Researcher: A phenylalanine stands out from a loop on the target, a glutaredoxin domain-containing protein from Marispirochaeta. How does this 79-residue minibinder meet it?

Target: MKADYTKPEGGLETPELTLYGLSFCDHCREAKELLESMGLSFRYLQVDRLPKKEIVRIKRKIEPAGGKSIVYPVLKTDNDFLYGFDQTIWQQKLRQAAEVR

Starting binder: GRKEAEEVIDTAYALLGDERLVEKVRAFIEEVGDPYAFDALLNEAMRKGLNDPEVRAKLEKAFGKDDAETILESLAVLQ

This is the structural model for those sequences.
């Protein structure tokens, strides 16, 4: 169930976040832990658990430009996609997204 | 442990959809004595690339050439 992002909690509104991962992916766990440590609400989707038709649909939604392979995890923010977990980069982007709102 | 092995087997079934091949994954985990051994191979494949010769050699050693190819094709769907 999606959180209500129109009601501020403790000040700044959080962006709507979706974390796309794989059930066997070790860096996806690290990404999930970072989002939790920052107190962020997010949806978590294990792409490999989806039926093949849904995998195709999700790949088209999250694939990077230029026909490059998807590097998991993928974090979708309101305005951006982050591919491959990097703690410093993800923290910086998430702070910037919160400040714009 | 048994719970971790069951989670890996559930993942293998979702990825592969072939009970015979999933049973080979179960046998591999039991032989190595590490419930995460299959996940480790999958992570290495996704990180190094599905055409990496070391990855391919490891999968072929564990599962044979035909089954290794099936595993790699299943991973390719995700990328």
């Amino acid at each position: 169930m999606k959180a209500d992002y129109t009601k501020p909690e403790g000040g700044l509104e959080t962006p709507e976040l979706t974390l796309y991962g794989l059930s066997f992916c070790d860096h996806c766990r690290e990404a999930k832990e970072l989002l939790e440590s920052m107190g962020l609400s997010f949806r978590y989707l294990q792409v490999d658990r989806l039926p093949k038709k849904e995998i195709v649909r999700i790949k088209r939604k999250i694939e990077p430009a230029g026909g490059k392979s998807i590097v998991y995890p993928v974090l979708k923010t309101d305005n951006d996609f982050l591919y491959g977990f990097d703690q410093t980069i993800w923290q910086q982007k998430l702070r910037q997204a919160a400040e714009v709102r | 442990g048994r719970k971790e092995a069951e989670e890996v087997i559930d993942t293998a079934y979702a990825l592969l959809g072939d009970e015979r091949l999933v049973e080979k994954v179960r046998a591999f985990i039991e032989e190595v004595g590490d419930p995460y051994a299959f996940d480790a191979l999958l992570n290495e494949a996704m990180r190094k690339g599905l055409n990496d010769p070391e990855v391919r050699a490891k999968l072929e050693k564990a599962f044979g050439k035909d089954d290794a190819e099936t595993i790699l094709e299943s991973l390719a769907v995700l990328q």

Modeller: That is the target's Phe24. The binder surrounds it with Thr11 from helix 1, Asp39, Leu42, Asn43 and Met46 from helix 3, and Leu75 and Leu78 from helix 5. All structures and outcomes here are computed, so experiments might show something different.

Researcher: Starting from that working design, do serine in place of Asp10 and methionine in place of Leu78 improve or spoil binding?

Modeller: They are predicted to spoil it. Position 10 only grazes the target's Arg49 either way. Leu78 nestles among the target's Leu22, Phe24, Asp48 and Ile55, and methionine lets go of Phe24. That may be the cost, though neither mutation appears alone.

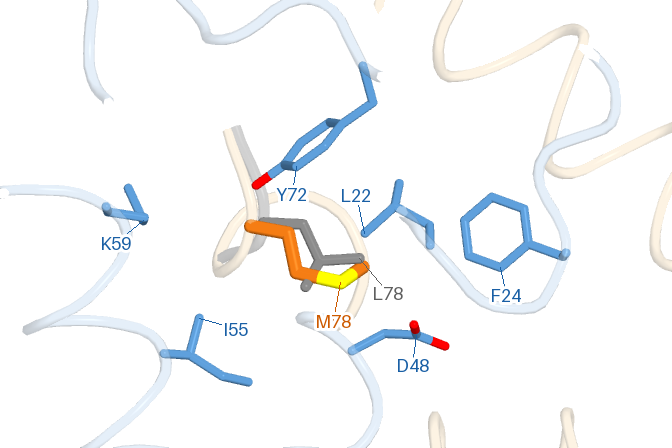
Methionine in place of Leu78 near target Leu22, Phe24 and Ile55, with the old side chain gray, the new orange and target residues blue. Each close-up shows one of several predicted models, with close polar atoms joined by dashes; some don't hold up in repeat predictions, and the text doesn't count them.

Researcher: Is a variant with glutamate in place of Thr11 and serine in place of Met46 worth synthesizing?

Modeller: No, it is predicted to bind worse. Thr11 hydrogen-bonds to the target's Ser23 and Arg49 and touches Phe24; glutamate merely rests against Ser23. Serine is too short to replace Met46's packing against the target's Phe24 and Tyr72. Either loss could matter.

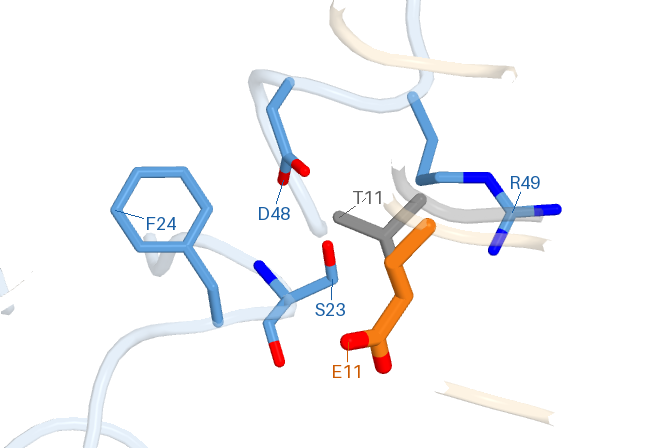
Glutamate in place of Thr11, with target Ser23, Phe24 and Arg49.

Researcher: Would phenylalanine in place of Leu78 leave binding unaffected?

Modeller: Yes, essentially, in the predictions. The ring gives up the target's Phe24 but packs against Val47 and Tyr72, apparently an even trade. The working design keeps leucine.

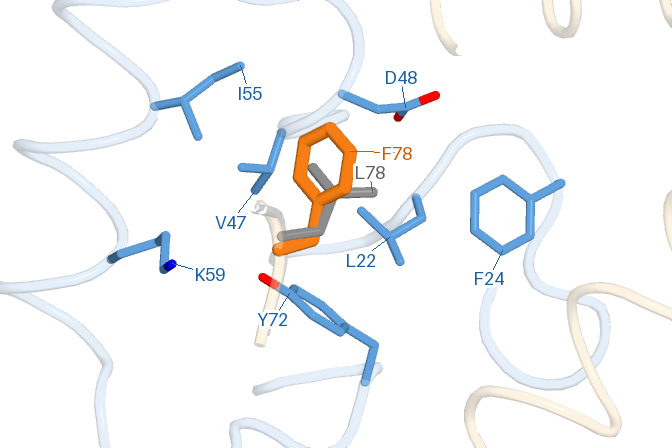
Phenylalanine in place of Leu78, with target Phe24, Val47 and Tyr72.

Researcher: Does asparagine in place of Ala14, on helix 1, help or hurt?

Modeller: It seems to do neither to predicted binding. Both side chains only skim the target's Asp48 and Arg49, so the amide finds no firm partner.

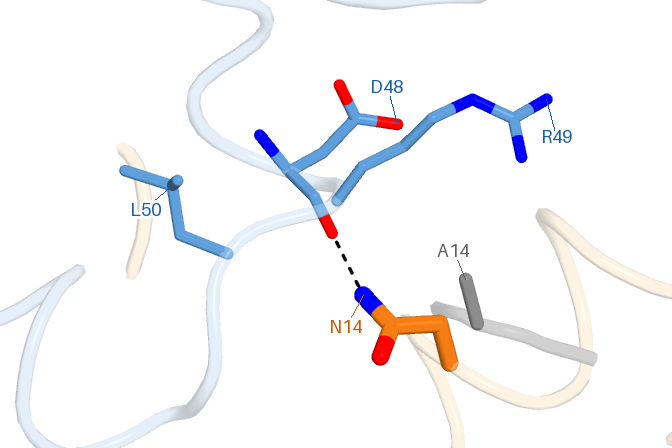
Asparagine in place of Ala14, with target Asp48 and Arg49.

Researcher: Is isoleucine in place of Leu42, with phenylalanine in place of Leu78, worth making?

Modeller: No, expect weaker binding. Ile42 still meets the target's Phe24, but the binder's Met46 and Phe78 do not. Since Phe78 alone is neutral, suspicion falls on isoleucine's different branching, or on the combination.

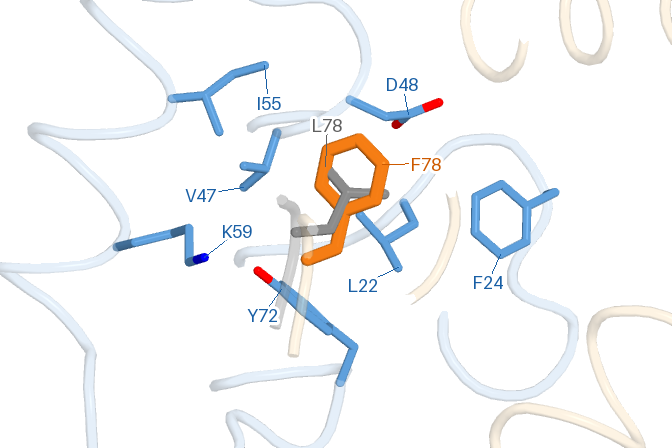
Phenylalanine in place of Leu78, with target Leu22, Phe24 and Tyr72.

Researcher: Would binding be unchanged with tyrosine in place of Leu42?

Modeller: No, predicted binding drops sharply. Tyrosine hydrogen-bonds to the target's Asp48, but the binder shifts, and its positions 42, 46 and 75 all lose Phe24. The ring probably crowds the space that Phe24 occupies.

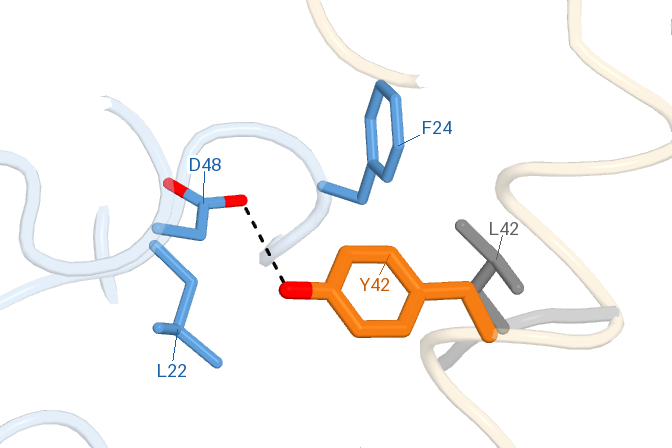
Tyrosine in place of Leu42, with target Leu22, Phe24 and Asp48.

Researcher: Does phenylalanine in place of Leu42 improve or spoil things?

Modeller: It badly spoils predicted binding, and no reliable bound arrangement emerges. Both aromatics do poorly where leucine fits against the target's Phe24, which points to bulk more than to tyrosine's hydroxyl.

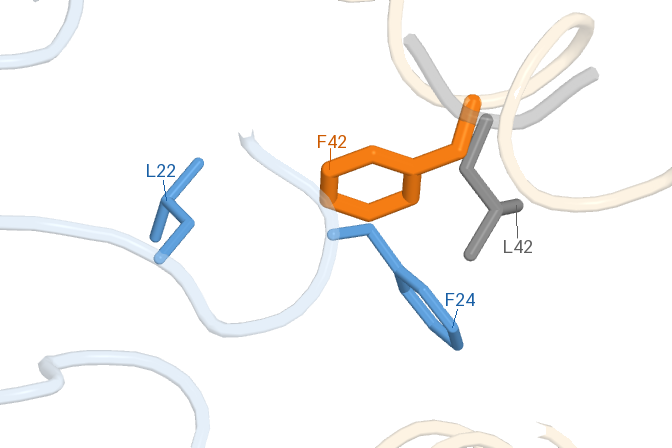
Phenylalanine in place of Leu42, with target Leu22 and Phe24.

Researcher: Are lysines in place of both Ala14 and Leu78 worth synthesizing?

Modeller: No, binding is predicted to be far worse, with no trustworthy complex to inspect. Ala14 is peripheral, whereas Lys78 would bring charge into a largely oily pocket, making it the likelier cause.

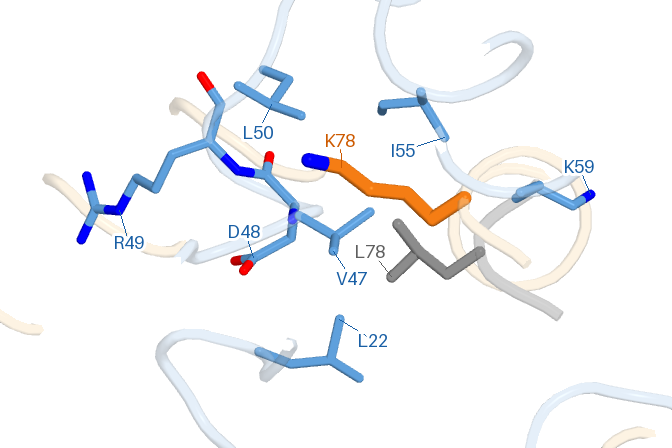
Lysine in place of Leu78, overlaid on the working design's pose, with target Leu22, Val47 and Ile55.

Researcher: Would isoleucine in place of Leu42 and glycine in place of Leu78 leave binding intact?

Modeller: No, predicted binding falls steeply and the binder's placement becomes uncertain. Glycine would empty the pocket by the target's Leu22 and Ile55 and could loosen helix 5, while Ile42 may add to the damage.

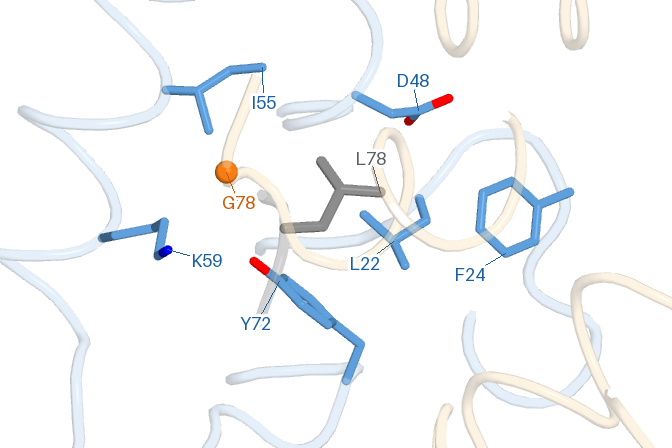
Glycine in place of Leu78, overlaid on the working design's pose, with target Leu22, Phe24 and Ile55.

Researcher: Do valine in place of Thr11 and serine in place of Ala14 help or hurt?

Modeller: Neither, as modelled. Valine keeps the target's Phe24 but lacks threonine's hydroxyl for bonding to Ser23 and Arg49, and Ser14 stays peripheral. A new salt bridge from the binder's Asp10 to the target's Arg49 may compensate. The working design is still the starting one.

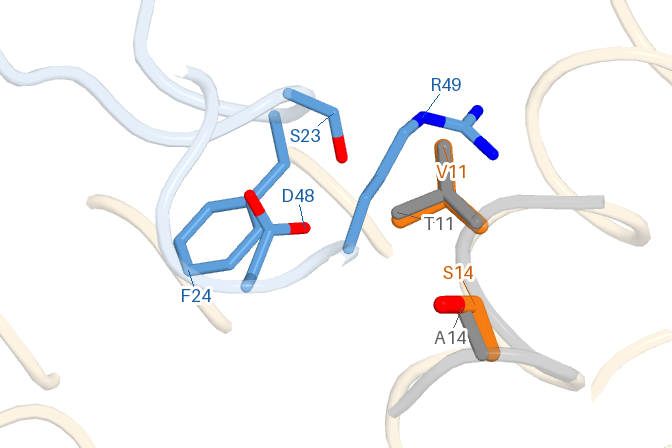
Valine in place of Thr11 and serine in place of Ala14, with target Ser23, Phe24 and Arg49.

Researcher: Is tyrosine in place of Asp39, with valine in place of Leu75, worth making?

Modeller: Yes, it is predicted to bind better, and both mutations enter the working design. Tyrosine spreads across the target's Ser23 and Phe24, where aspartate reaches only Phe24. The shorter Val75 loses steady contact, while the binder's Leu78 gains the target's Val47. The ring is a plausible contributor, but this pair cannot settle the credit.

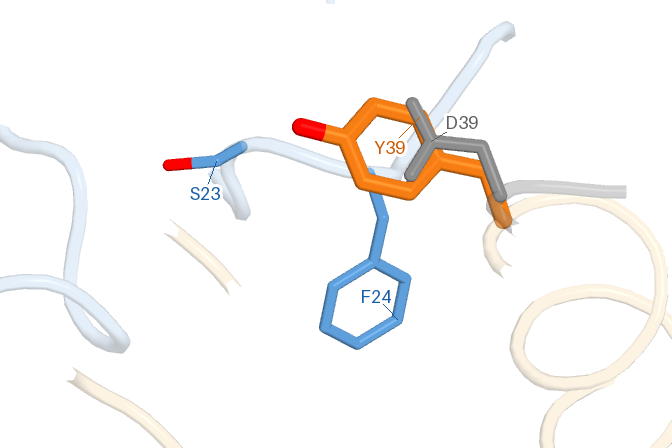
Tyrosine in place of Asp39, with target Ser23 and Phe24.

Researcher: Would aspartate in place of Asn43 and arginine in place of Leu78 leave binding unaffected?

Modeller: No, the predicted drop is large, and no dependable complex forms. Asn43 hydrogen-bonds to the target's backbone at Phe24, and aspartate lacks its donor group. Arginine puts charge in leucine's pocket. Either could be responsible.

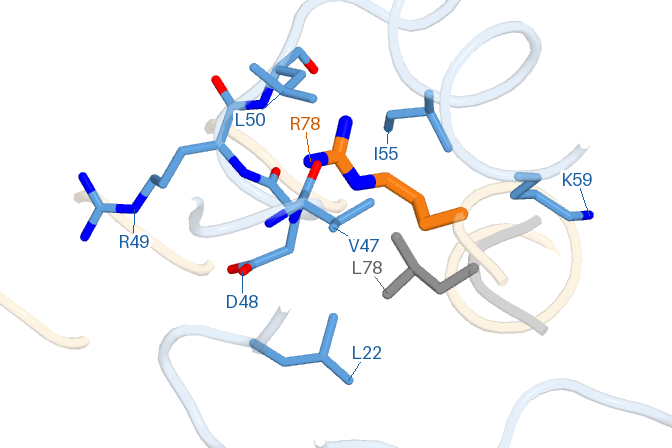
Arginine in place of Leu78, overlaid on the working design's pose, with target Leu22, Val47 and Ile55.

Researcher: Does phenylalanine in place of Val77, on helix 5, improve or spoil binding?

Modeller: It improves predicted binding and joins the working design. Valine offers only a backbone hydrogen bond to the target's Lys59. Phenylalanine keeps that and lies against Lys52, Ile55 and Val56 on a target helix, probably covering nonpolar surface beyond valine's reach.

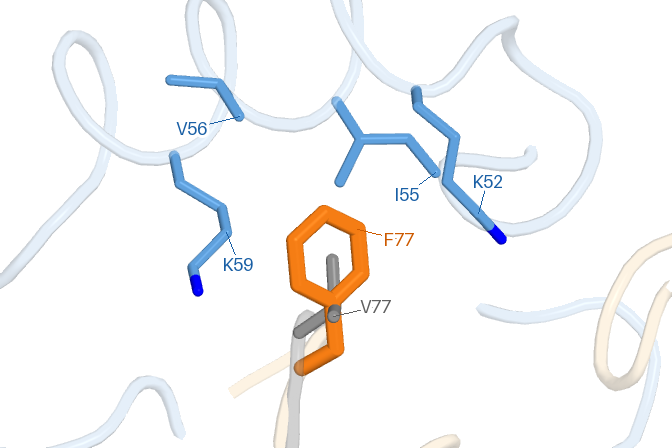
Phenylalanine in place of Val77, with target Lys52, Ile55, Val56 and Lys59.

Researcher: Is glutamine in place of Tyr39 worth synthesizing?

Modeller: No, it is expected to bind worse. Both residues touch the target's Phe24, so the contacts alone don't explain it. A flat ring may simply cover Phe24 better than a flexible, polar chain.

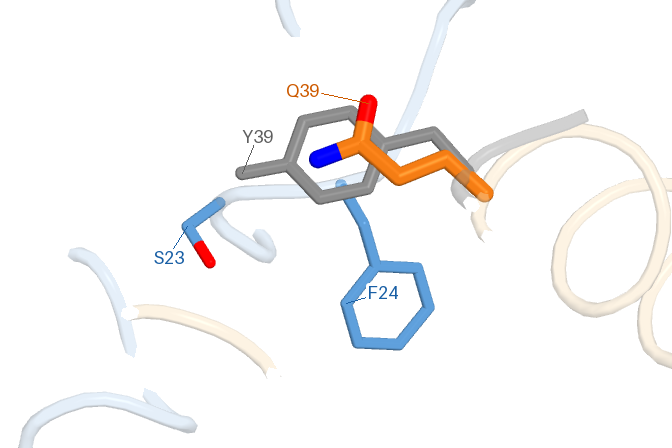
Glutamine in place of Tyr39, with target Ser23 and Phe24.

Researcher: Would arginine in place of Leu78 and aspartate in place of Gln79 leave binding unchanged?

Modeller: No, predicted binding is far weaker, with no settled position for the binder. Gln79, at the tail, bonds to the target's Ile70 backbone to backbone, which aspartate could also do. Suspicion again falls on charge at 78, though it never appears alone.

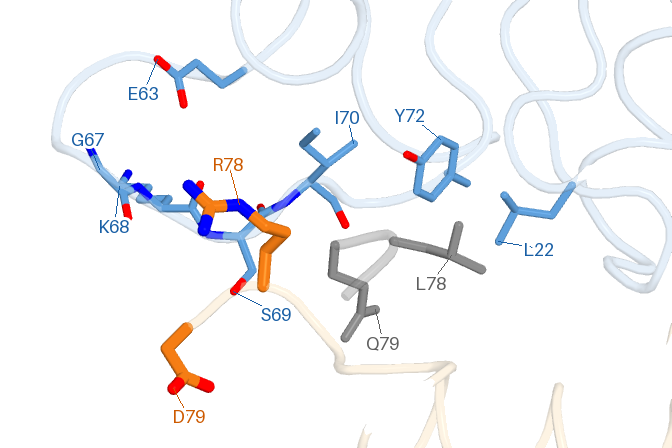
Arginine in place of Leu78 and aspartate in place of Gln79, overlaid on the working design's pose, with target Leu22, Ile70 and Tyr72.

Researcher: Do glycine in place of Thr11 and methionine in place of Arg47 help or hurt?

Modeller: They help predicted binding, and the working design takes both. Met47, on helix 3, lies against the target's His27, where arginine has no steady partner. Glycine surrenders threonine's contacts with the target's Phe24 and Arg49, but the binder's Tyr39 and Glu7 backbone now hydrogen-bond to Arg49. Glycine may make room for that, although the mutations' effects cannot be separated.

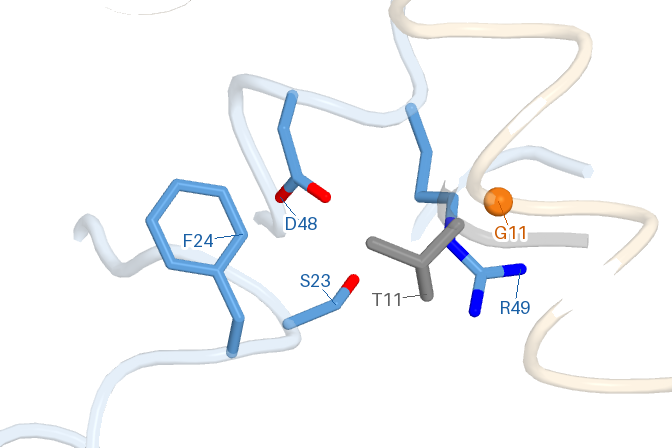
Glycine in place of Thr11, with target Ser23, Phe24 and Arg49.

Researcher: Is isoleucine in place of Leu78 worth making?

Modeller: No, modelled binding is weaker. Isoleucine keeps most of leucine's contacts but misses the target's Val47, and the binder's Met46 loses the target's Leu22. Branching beside the backbone probably fits this pocket less well.

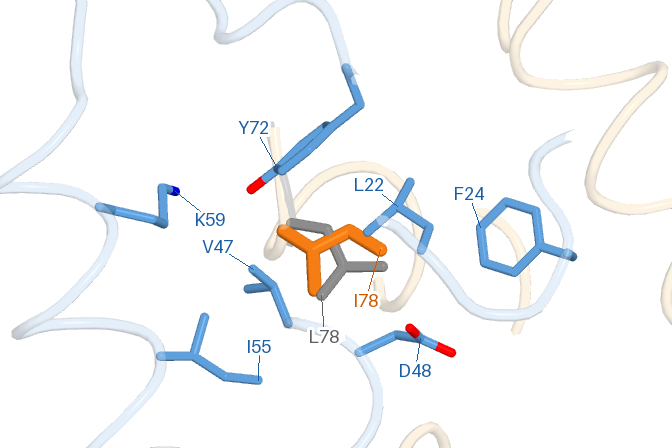
Isoleucine in place of Leu78, with target Leu22, Val47 and Ile55.

Researcher: Would asparagine in place of Tyr39 and phenylalanine in place of Leu78 leave binding unaffected?

Modeller: No, predicted binding drops greatly. Asparagine keeps the target's Phe24 but loses Ser23 and Arg49, and the binder's Glu7 and Ala14 also release Arg49. Phe78 exchanges packing on the target's Phe24 for Tyr72. It is neutral in the starting design, so losing Tyr39 looks the likelier cause.

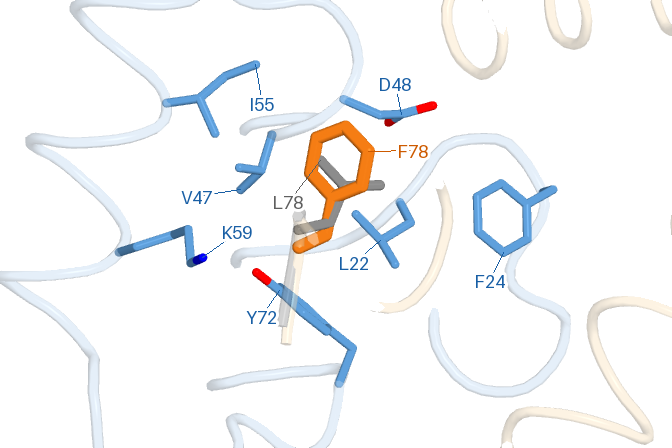
Phenylalanine in place of Leu78, with target Phe24, Val47 and Tyr72.

Researcher: Which design comes out best overall?

Modeller: The one carrying Gly11, Tyr39, Met47, Val75 and Phe77. It is predicted to bind far better than the start, with a confidently modelled interface in which Val75 does touch the target's Phe24.

Final binder: GRKEAEEVIDGAYALLGDERLVEKVRAFIEEVGDPYAFYALLNEAMMKGLNDPEVRAKLEKAFGKDDAETILESVAFLQ

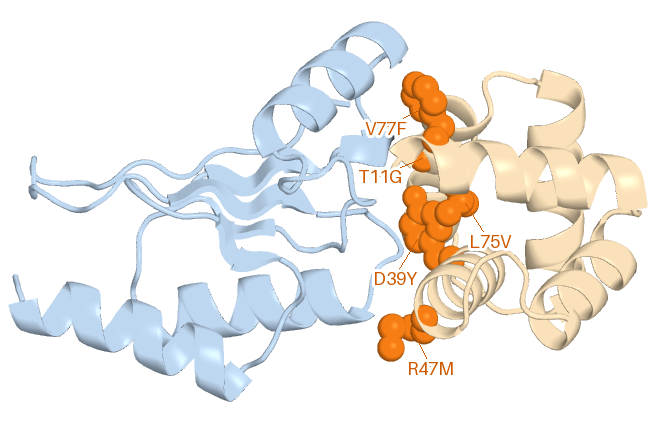
The whole final complex, target pale blue and binder pale orange, with side chains that differ from the start as orange spheres.

Researcher: So what does this target want from a binder?

Modeller: The predictions favor a snug, mostly nonpolar enclosure for the target's Phe24, built from the binder's Leu42, Met46, Val75 and Leu78. Tyrosine at 39 adds a ring against Phe24 and a hydrogen bond to the target's Arg49. Leucine at 78 also fills the pocket by the target's Leu22, Val47 and Ile55, and phenylalanine at 77 covers the neighbouring target helix.

Around that core, they favor keeping Asn43 bonded to the target's Asp26, and the backbone bonds from binder positions 77 to 79 to the target's Lys59, Tyr72 and Ile70. Gly11 and Met47 are favored as a pair. They disfavor aromatics at 42, amides in place of Tyr39, isoleucine at 78 and, judging from paired mutations, positive charge or glycine at 78.